The target is an integrase/recombinase from Enterobacterales.

Target sequence: MTDVALSQDVSRFLRYLGVERQLSPITLLNYQRQLDAIIALAGEAGLKSWQQCDAVMVRVLRCAVDAKGLALPVWRYVSRHCVAFLTG

Starting minibinder: PSISDIDPEVFAQIFEALSRNKEEARRLLKKLSKSKSKRVRKVGRDFLEALDKGYSPEFLAKVLQ

Here is the predicted structure of the unmutated complex.
Amino acid sequence: MTDVALSQDVSRFLRYLGVERQLSPITLLNYQRQLDAIIALAGEAGLKSWQQCDAVMVRVLRCAVDAKGLALPVWRYVSRHCVAFLTG
Amino acid sequence: PSISDIDPEVFAQIFEALSRNKEEARRLLKKLSKSKSKRVRKVGRDFLEALDKGYSPEFLAKVLQ
Repeated sequence: MTDVALSQDVSRFLRYLGVERQLSPITLLNYQRQLDAIIALAGEAGLKSWQQCDAVMVRVLRCAVDAKGLALPVWRYVSRHCVAFLTG
Repeated sequence: PSISDIDPEVFAQIFEALSRNKEEARRLLKKLSKSKSKRVRKVGRDFLEALDKGYSPEFLAKVLQ
């Protein structure tokens, strides 16, 4: 089961992208799948909320994004929630 | 589309080492931290720090799957 705290804003984020960037439903579905995957990975590490994400975890999740070829908006969701030190 | 310019064999080597032996993985990651490639150096350092912080080899292997 997907961690509720980590995923609580996913629908709002995707709706924003769909409305503001006029992205196709297929693109949004792909982003949702990618977000679900990265959130599941964070949950396996024991992350119960994004505030628990430390600098080491942020860098490891970035490697996951790079290794798996995930889209930039997926990374922006993760980094925006973790802390401001990587998103500025 | 994938934007990684890191040789996939690098990720495979890290994955195998993490799956086999934590100390073997640490030795490989140290070697990678001195690579000519800036991105490979960063991966090596980031994974070494993760091991030192107590993240399990099993979790880190899943990062690369």

None of these binders was made or assayed, and every structure and outcome described is a prediction.

## Mutant 1: F11Y, L60G

The binder mutations F11Y and L60G were strongly disfavored by the calculation. In the starting design, which served as the first reference, F11 in helix 1 lay against target A67, and L60 in helix 4 against target V60. The mutant could not be placed reliably on the target. Tyrosine adds a polar hydroxyl, while glycine removes a nonpolar side chain and tends to weaken a helix, so either could have been responsible.

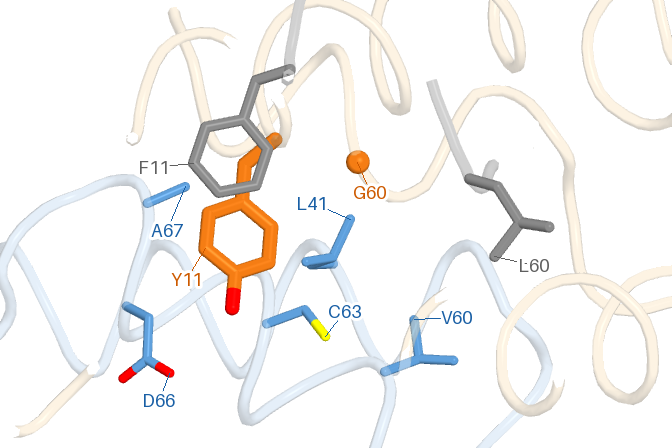
F11Y and L60G are shown with old side chains in gray, new ones in orange, and target residues including V60 and A67 in blue. The close-ups each come from a single predicted structure, whose polar contacts are dashed; the text counts only contacts that most of the models share.

## Mutant 2: D46E, E49K

Pairing D46E with E49K in helix 3 was also heavily disfavored. Both original residues formed salt bridges with target R59, and E49 also touched target V56. The mutant had no dependable binding pose. A longer side chain at 46 may have fit poorly, or the lysine may have been repelled by the target's arginine.

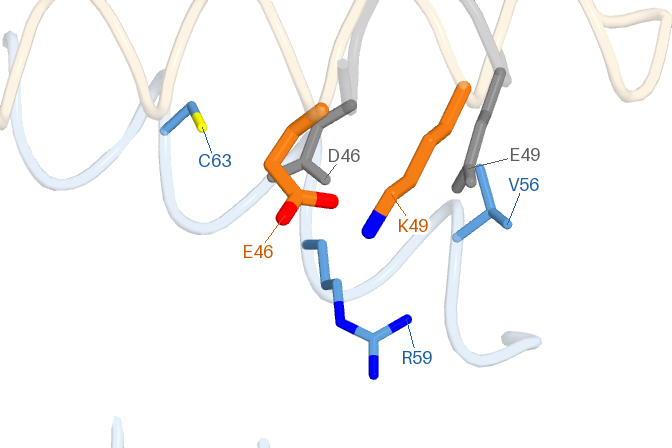
D46E and E49K appear beside target V56, R59 and C63.

## Mutant 3: D46A

The calculation favored D46A, which became the reference. Alanine gave up the salt bridge but stayed in contact with target R59. Binder K42 no longer sat near that arginine's like charge, and binder F59 gained a contact with target E44. A small, helix-friendly residue apparently suited this spot better than a charged one, whose pairing must repay the cost of shedding water.

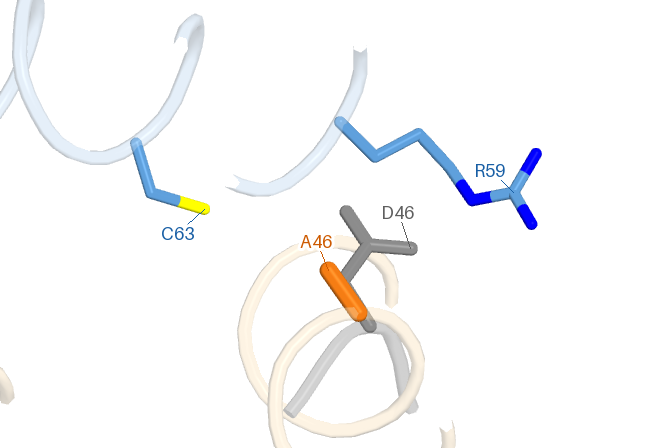
D46A is shown with target R59 and C63.

## Mutant 4: P8A, F15Y

P8A with F15Y was disfavored by the calculation. Neither helix 1 position held a steady contact with the target before or after, so the contacts do not explain the result. An effect on the binder's own fold is possible.

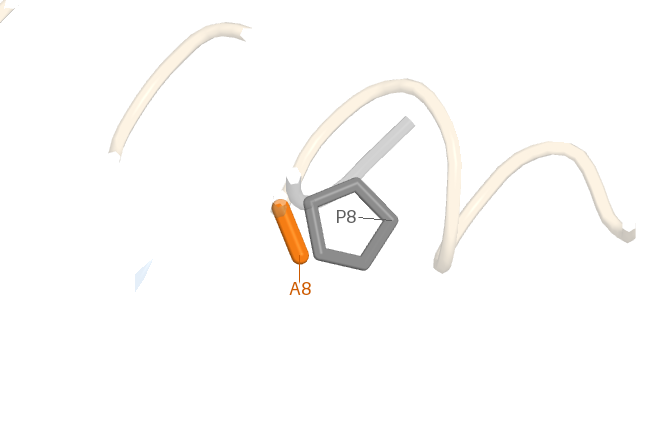
P8A is shown, with no target residue near enough to draw.

## Mutant 5: F11L, A46R, F47L, K62L

Combining F11L, A46R, F47L and K62L was disfavored by a wide margin. In the reference, F11 touched target D66 and A67, A46 touched target R59, F47 lay against target C63, and K62 in helix 4 formed a salt bridge with target E44. No trustworthy pose emerged for the mutant. It had shed two aromatic rings and a charge pair while placing an arginine beside the target's own, and these effects could not be separated.

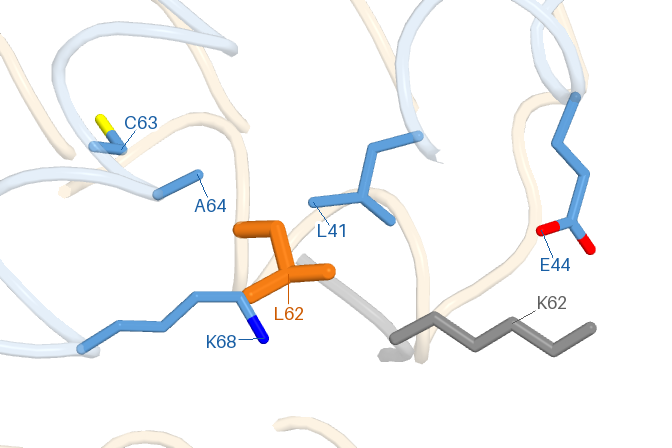
K62L, laid onto the reference pose, is shown with target residues including L41, E44 and K68.

## Mutant 6: I6E, F11L, K53N, Q65M

The calculation disfavored the set I6E, F11L, K53N and Q65M. Asparagine at 53 in helix 3 lost the lysine's salt bridge to target D54 and only grazed target V56. Leucine at 11 lost target D66 and scarcely reached A67. In the loops, position 6 lost its faint contact with target D66, while position 65 still brushed target K68. The thinner contacts at 11 and 53 were plausible causes.

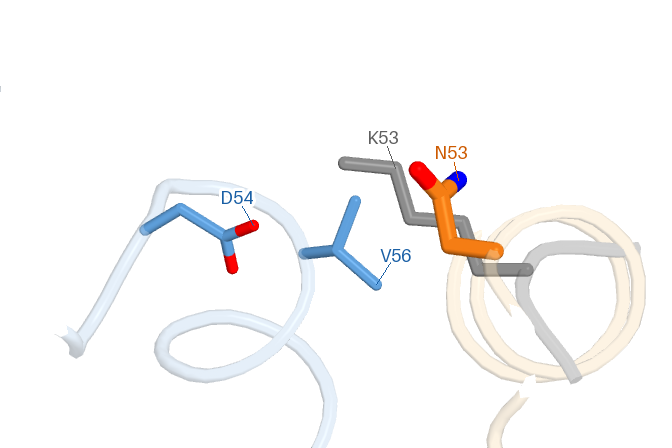
K53N appears beside target D54 and V56.

## Mutant 7: S4V, V63A

S4V together with V63A was neither favored nor disfavored, and the reference was retained. Position 4, in the opening loop, lost its contact with target D66. In helix 4, V63 had rested on target V60 and A64, whereas the alanine met target L41. A smaller nonpolar residue thus seemed tolerable on this hydrophobic patch.

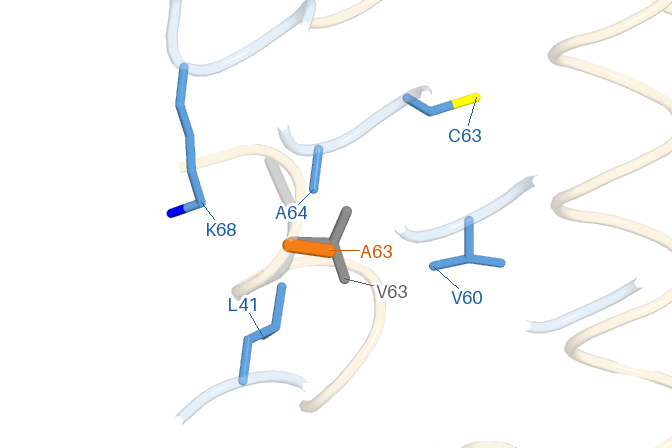
V63A is shown with target residues including L41, V60 and A64.

## Mutant 8: A50M, K53Y, Y55L, F59S

A50M, K53Y, Y55L and F59S were together sharply disfavored. In the reference, A50 lightly touched target V56 and V60, K53 paired with target D54, the loop residue Y55 covered target A45 and M57, and F59 lay across target L41, E44 and A45. The mutant's position on the target was uncertain. Replacing a broad ring with serine probably left nonpolar surface uncovered, though the added bulk at 50 or either other mutation could also have mattered.

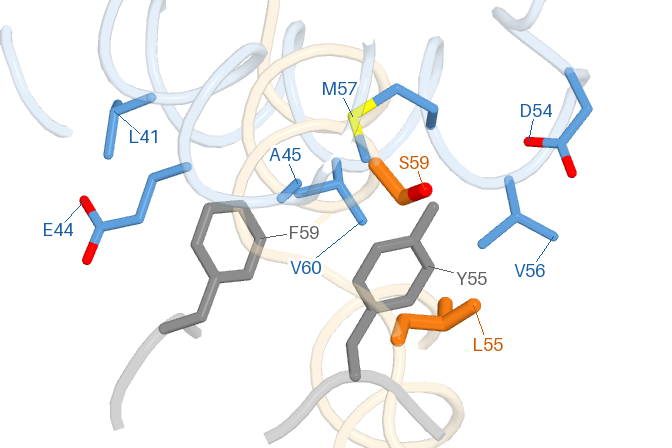
F59S and Y55L, laid onto the reference pose, appear with target residues including L41, A45 and M57.

## Mutant 9: D7R, E49A, P57T, E58K

The combination of D7R, E49A, P57T and E58K was favored by the calculation, and all four were carried forward. Alanine at 49 kept the contact with target V56 but gave up the remaining salt bridge to target R59, which was evidently dispensable. Position 7 in the opening loop and positions 57 and 58 in helix 4 had no steady target contacts in either design. The binder became more positively charged, but no new contact accounted for the gain.

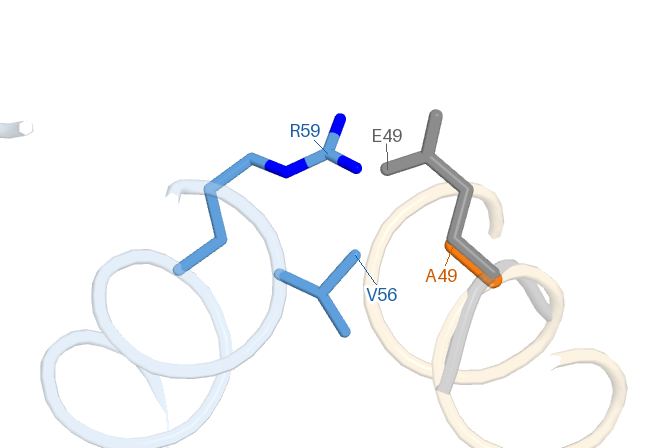
E49A is shown beside target V56 and R59.

## Mutant 10: F47M, L64A

F47M with L64A was favored too, giving a new reference. Methionine only skimmed target C63, which the phenylalanine had pressed against, and position 64 in helix 4 stayed in marginal contact with target A67. Elsewhere, binder I6 settled against target D66 and binder F59 against target V60, while binder A49 left target V56. Trimming bulk may have let neighboring residues seat better, although neither mutation was tried alone.

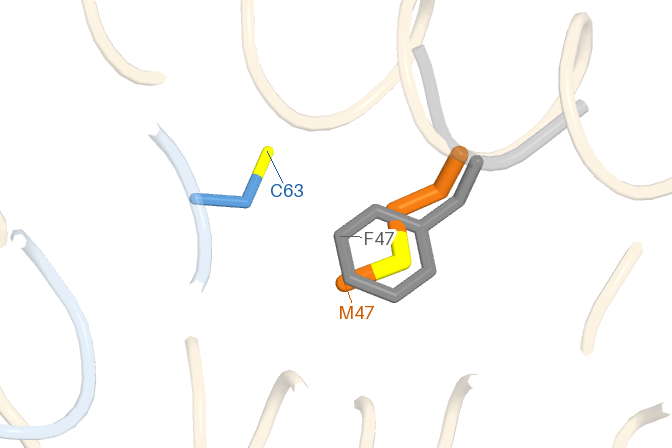
F47M appears next to target C63.

## Mutant 11: L60K

On its own, L60K was strongly disfavored by the calculation. The leucine had made a hydrophobic contact with target V60, and with lysine the complex was no longer predicted with confidence. A charged group is costly to bury against valine. Together with the earlier glycine mutant, this suggested that the site needed a well-fitting nonpolar side chain.

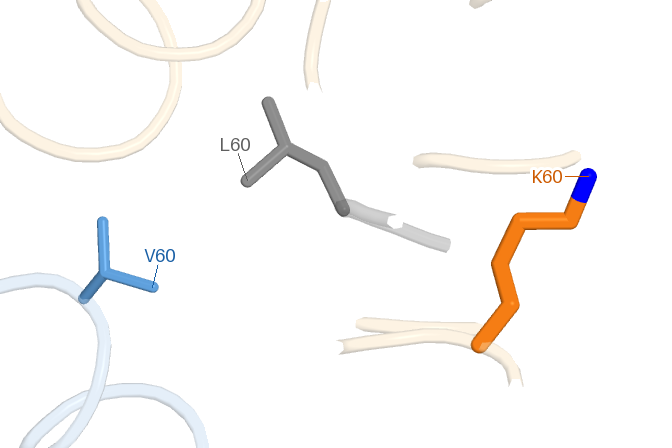
L60K, laid onto the reference pose, is shown with target V60.

## Mutant 12: Y55E, V63L

The calculation heavily disfavored Y55E with V63L. Y55 had lain against target M57, and V63 had nestled among target L41, V60, C63 and A64. The mutant found no reliable placement. Glutamate is a poor partner for methionine and may have been repelled by nearby target D54, while leucine may have been too large for the space at 63.

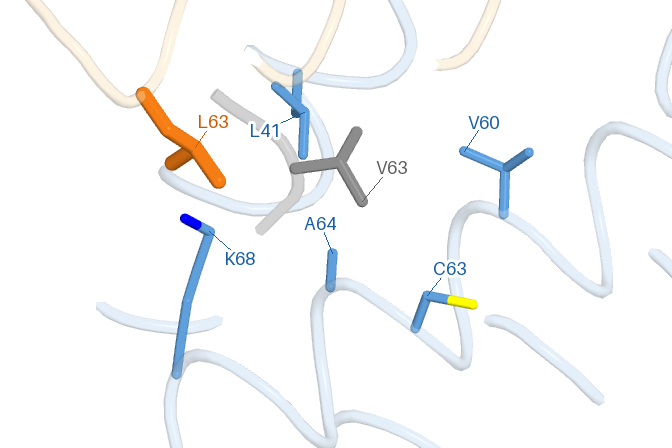
V63L, laid onto the reference pose, appears with target residues including L41, V60, C63 and A64.

## Mutant 13: A46M, L60I

A46M plus L60I was disfavored by a large margin. Methionine reached beyond target R59 to V60 and C63, isoleucine lost the leucine's contact with target V60, and the binder shifted. Binder A49 and Y55 gained target V56 and binder K62 gained target L41, but binder I6 and F11 came away from the target's D66 and A67 region. The methionine may have wedged the binder out of place, or the branched isoleucine may have fit badly despite being hydrophobic.

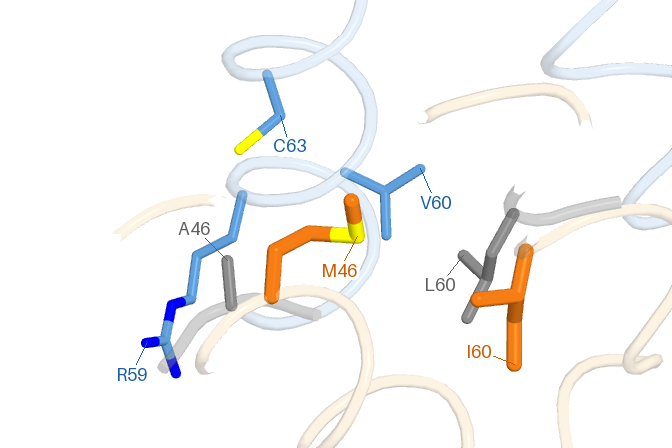
A46M and L60I are shown with target R59, V60 and C63.

## Mutant 14: Q13A

Q13A was essentially neutral in the calculation and was not kept. This helix 1 position made no steady contact with the target as either glutamine or alanine, consistent with the lack of effect.

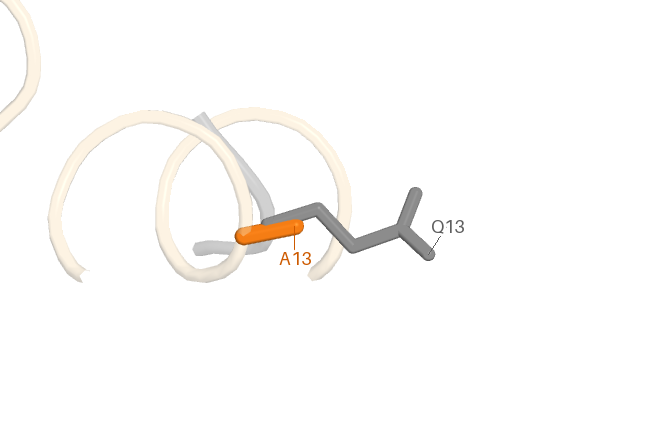
Q13A is shown, with no target residue close enough to appear.

## Mutant 15: I6A, A46E, Y55S, K62Q

The mutant carrying I6A, A46E, Y55S and K62Q was strongly disfavored. In the reference, I6 touched target D66, A46 target R59, and Y55 target M57. K62 formed a salt bridge with target E44 and a backbone hydrogen bond with target K68. The mutant's pose could not be established. Two side chains had shrunk and a charge pair was gone, and the chance for glutamate to pair with target R59 evidently did not compensate.

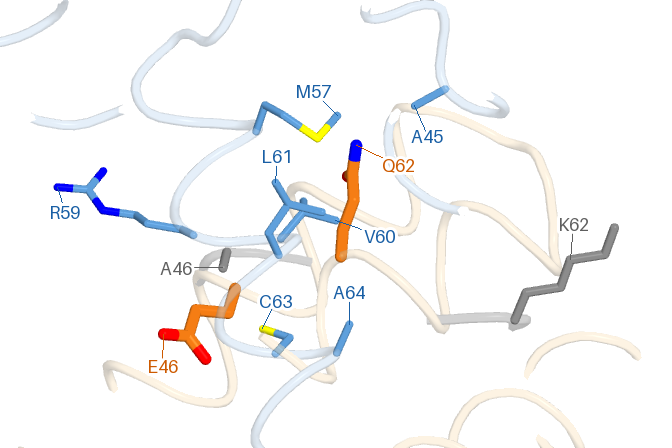
K62Q and A46E, laid onto the reference pose, appear with target residues including R59, V60 and C63.

## Mutant 16: F11M, V43F

F11M alongside V43F was disfavored by the calculation. Methionine lost the ring's contacts with target D66 and A67, while position 43 in helix 3 touched target C63 as either residue. Binder I6 also lost target D66, and binder V63 lost target C63. New contacts formed from binder I3 to target A67 and from binder A49 to target V56, along with a hydrogen bond from binder Y55 to target D54. These apparently did not offset losing the ring at 11 or adding bulk at 43.

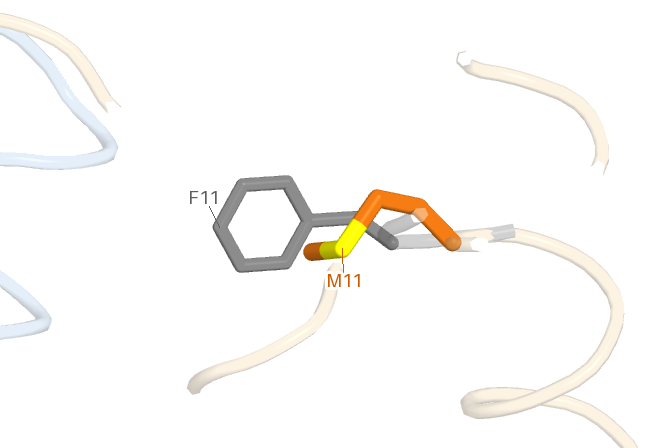
F11M is shown with the old binder laid onto the new pose and no target residue near enough to draw.

## Mutant 17: A50G, F59Y

The calculation strongly disfavored A50G with F59Y. A50 had just reached target V56 and V60, while F59 spanned target L41, E44, A45 and V60. No convincing pose was obtained for the mutant. Glycine may have loosened helix 3, or the tyrosine hydroxyl may have been unwelcome on this largely nonpolar surface.

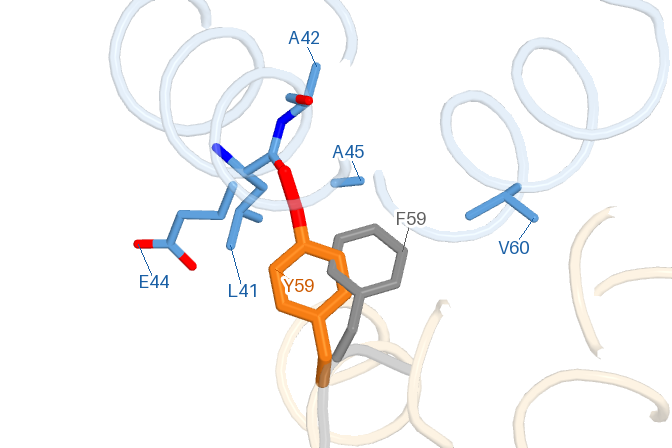
F59Y appears with target residues including L41, E44, A45 and V60.

## Mutant 18: V63E

The single mutation V63E was heavily disfavored. Valine had fit among target L41, V60, C63 and A64, and glutamate left the binder without a dependable pose. Those residues offer no countercharge for a buried carboxylate. With alanine tolerated and the leucine mutant disfavored, the site appeared to want something both small and nonpolar.

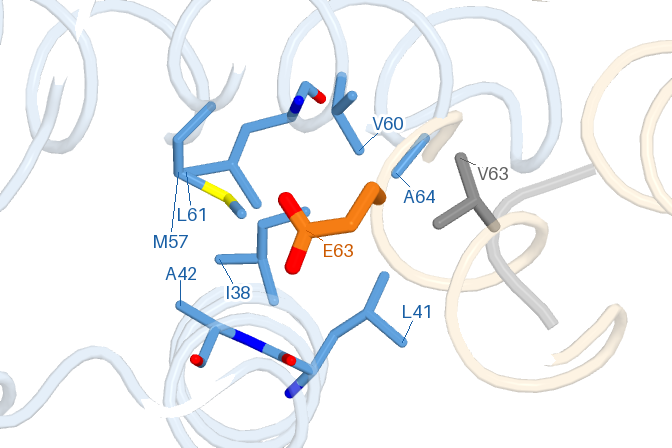
V63E, laid onto the reference pose, is shown with target residues including L41, V60 and A64.

## Mutant 19: F11E

F11E was disfavored by the calculation. Glutamate still touched target A67 but lost D66, as did binder I6, while binder A49 and Y55 gained contacts with target V56. An acid probably made a poor neighbor for the target's aspartate and covered less surface than the ring.

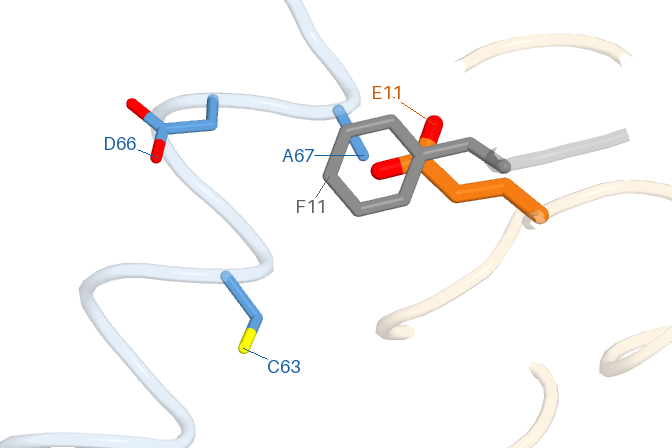
F11E appears beside target C63, D66 and A67.

## The resulting design

The best design was mutant 10, carrying D7R, D46A, F47M, E49A, P57T, E58K and L64A. The calculation favored it strongly over the start, and its interface was predicted with confidence.

Final minibinder: PSISDIRPEVFAQIFEALSRNKEEARRLLKKLSKSKSKRVRKVGRAMLAALDKGYSTKFLAKVAQ

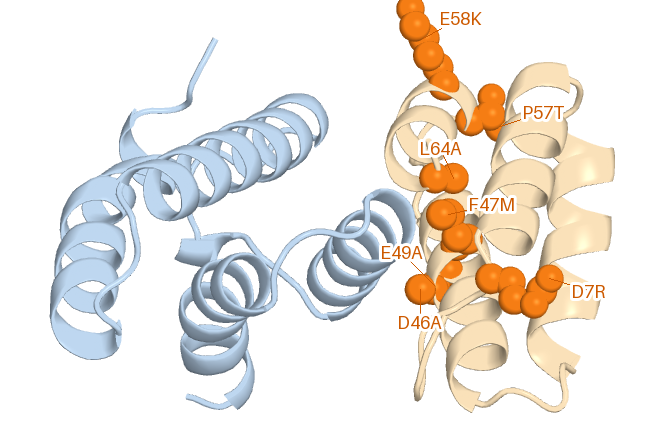
The final complex is shown with the target in pale blue, the binder in pale orange, and side chains that differ from the start as orange spheres.

The predictions favor a closely fitted hydrophobic core over target L41, A45, M57, V60, C63 and A64. On the binder, this means aromatic rings at Y55 and F59, leucine at 60, and small nonpolar residues at 43 and 63. Single mutations argued most clearly against charge at 60 and 63, while the evidence for 43, 55 and 59 came from combined mutations.

At the edges, the predictions favor keeping binder F11 against target D66 and A67, with binder I6 alongside; every mutant that replaced F11 was disfavored. Binder K53 and K62 supply positive charges for target D54 and E44, though neither was varied alone. Opposite target R59, alanine at binder position 46 was preferred to a salt bridge, and alanine at 49 was compatible with improvement. The changes to avoid are long side chains at 46, glycine in the contacting helices, extra bulk in the snug core, and charged or polar groups against the target's nonpolar patch.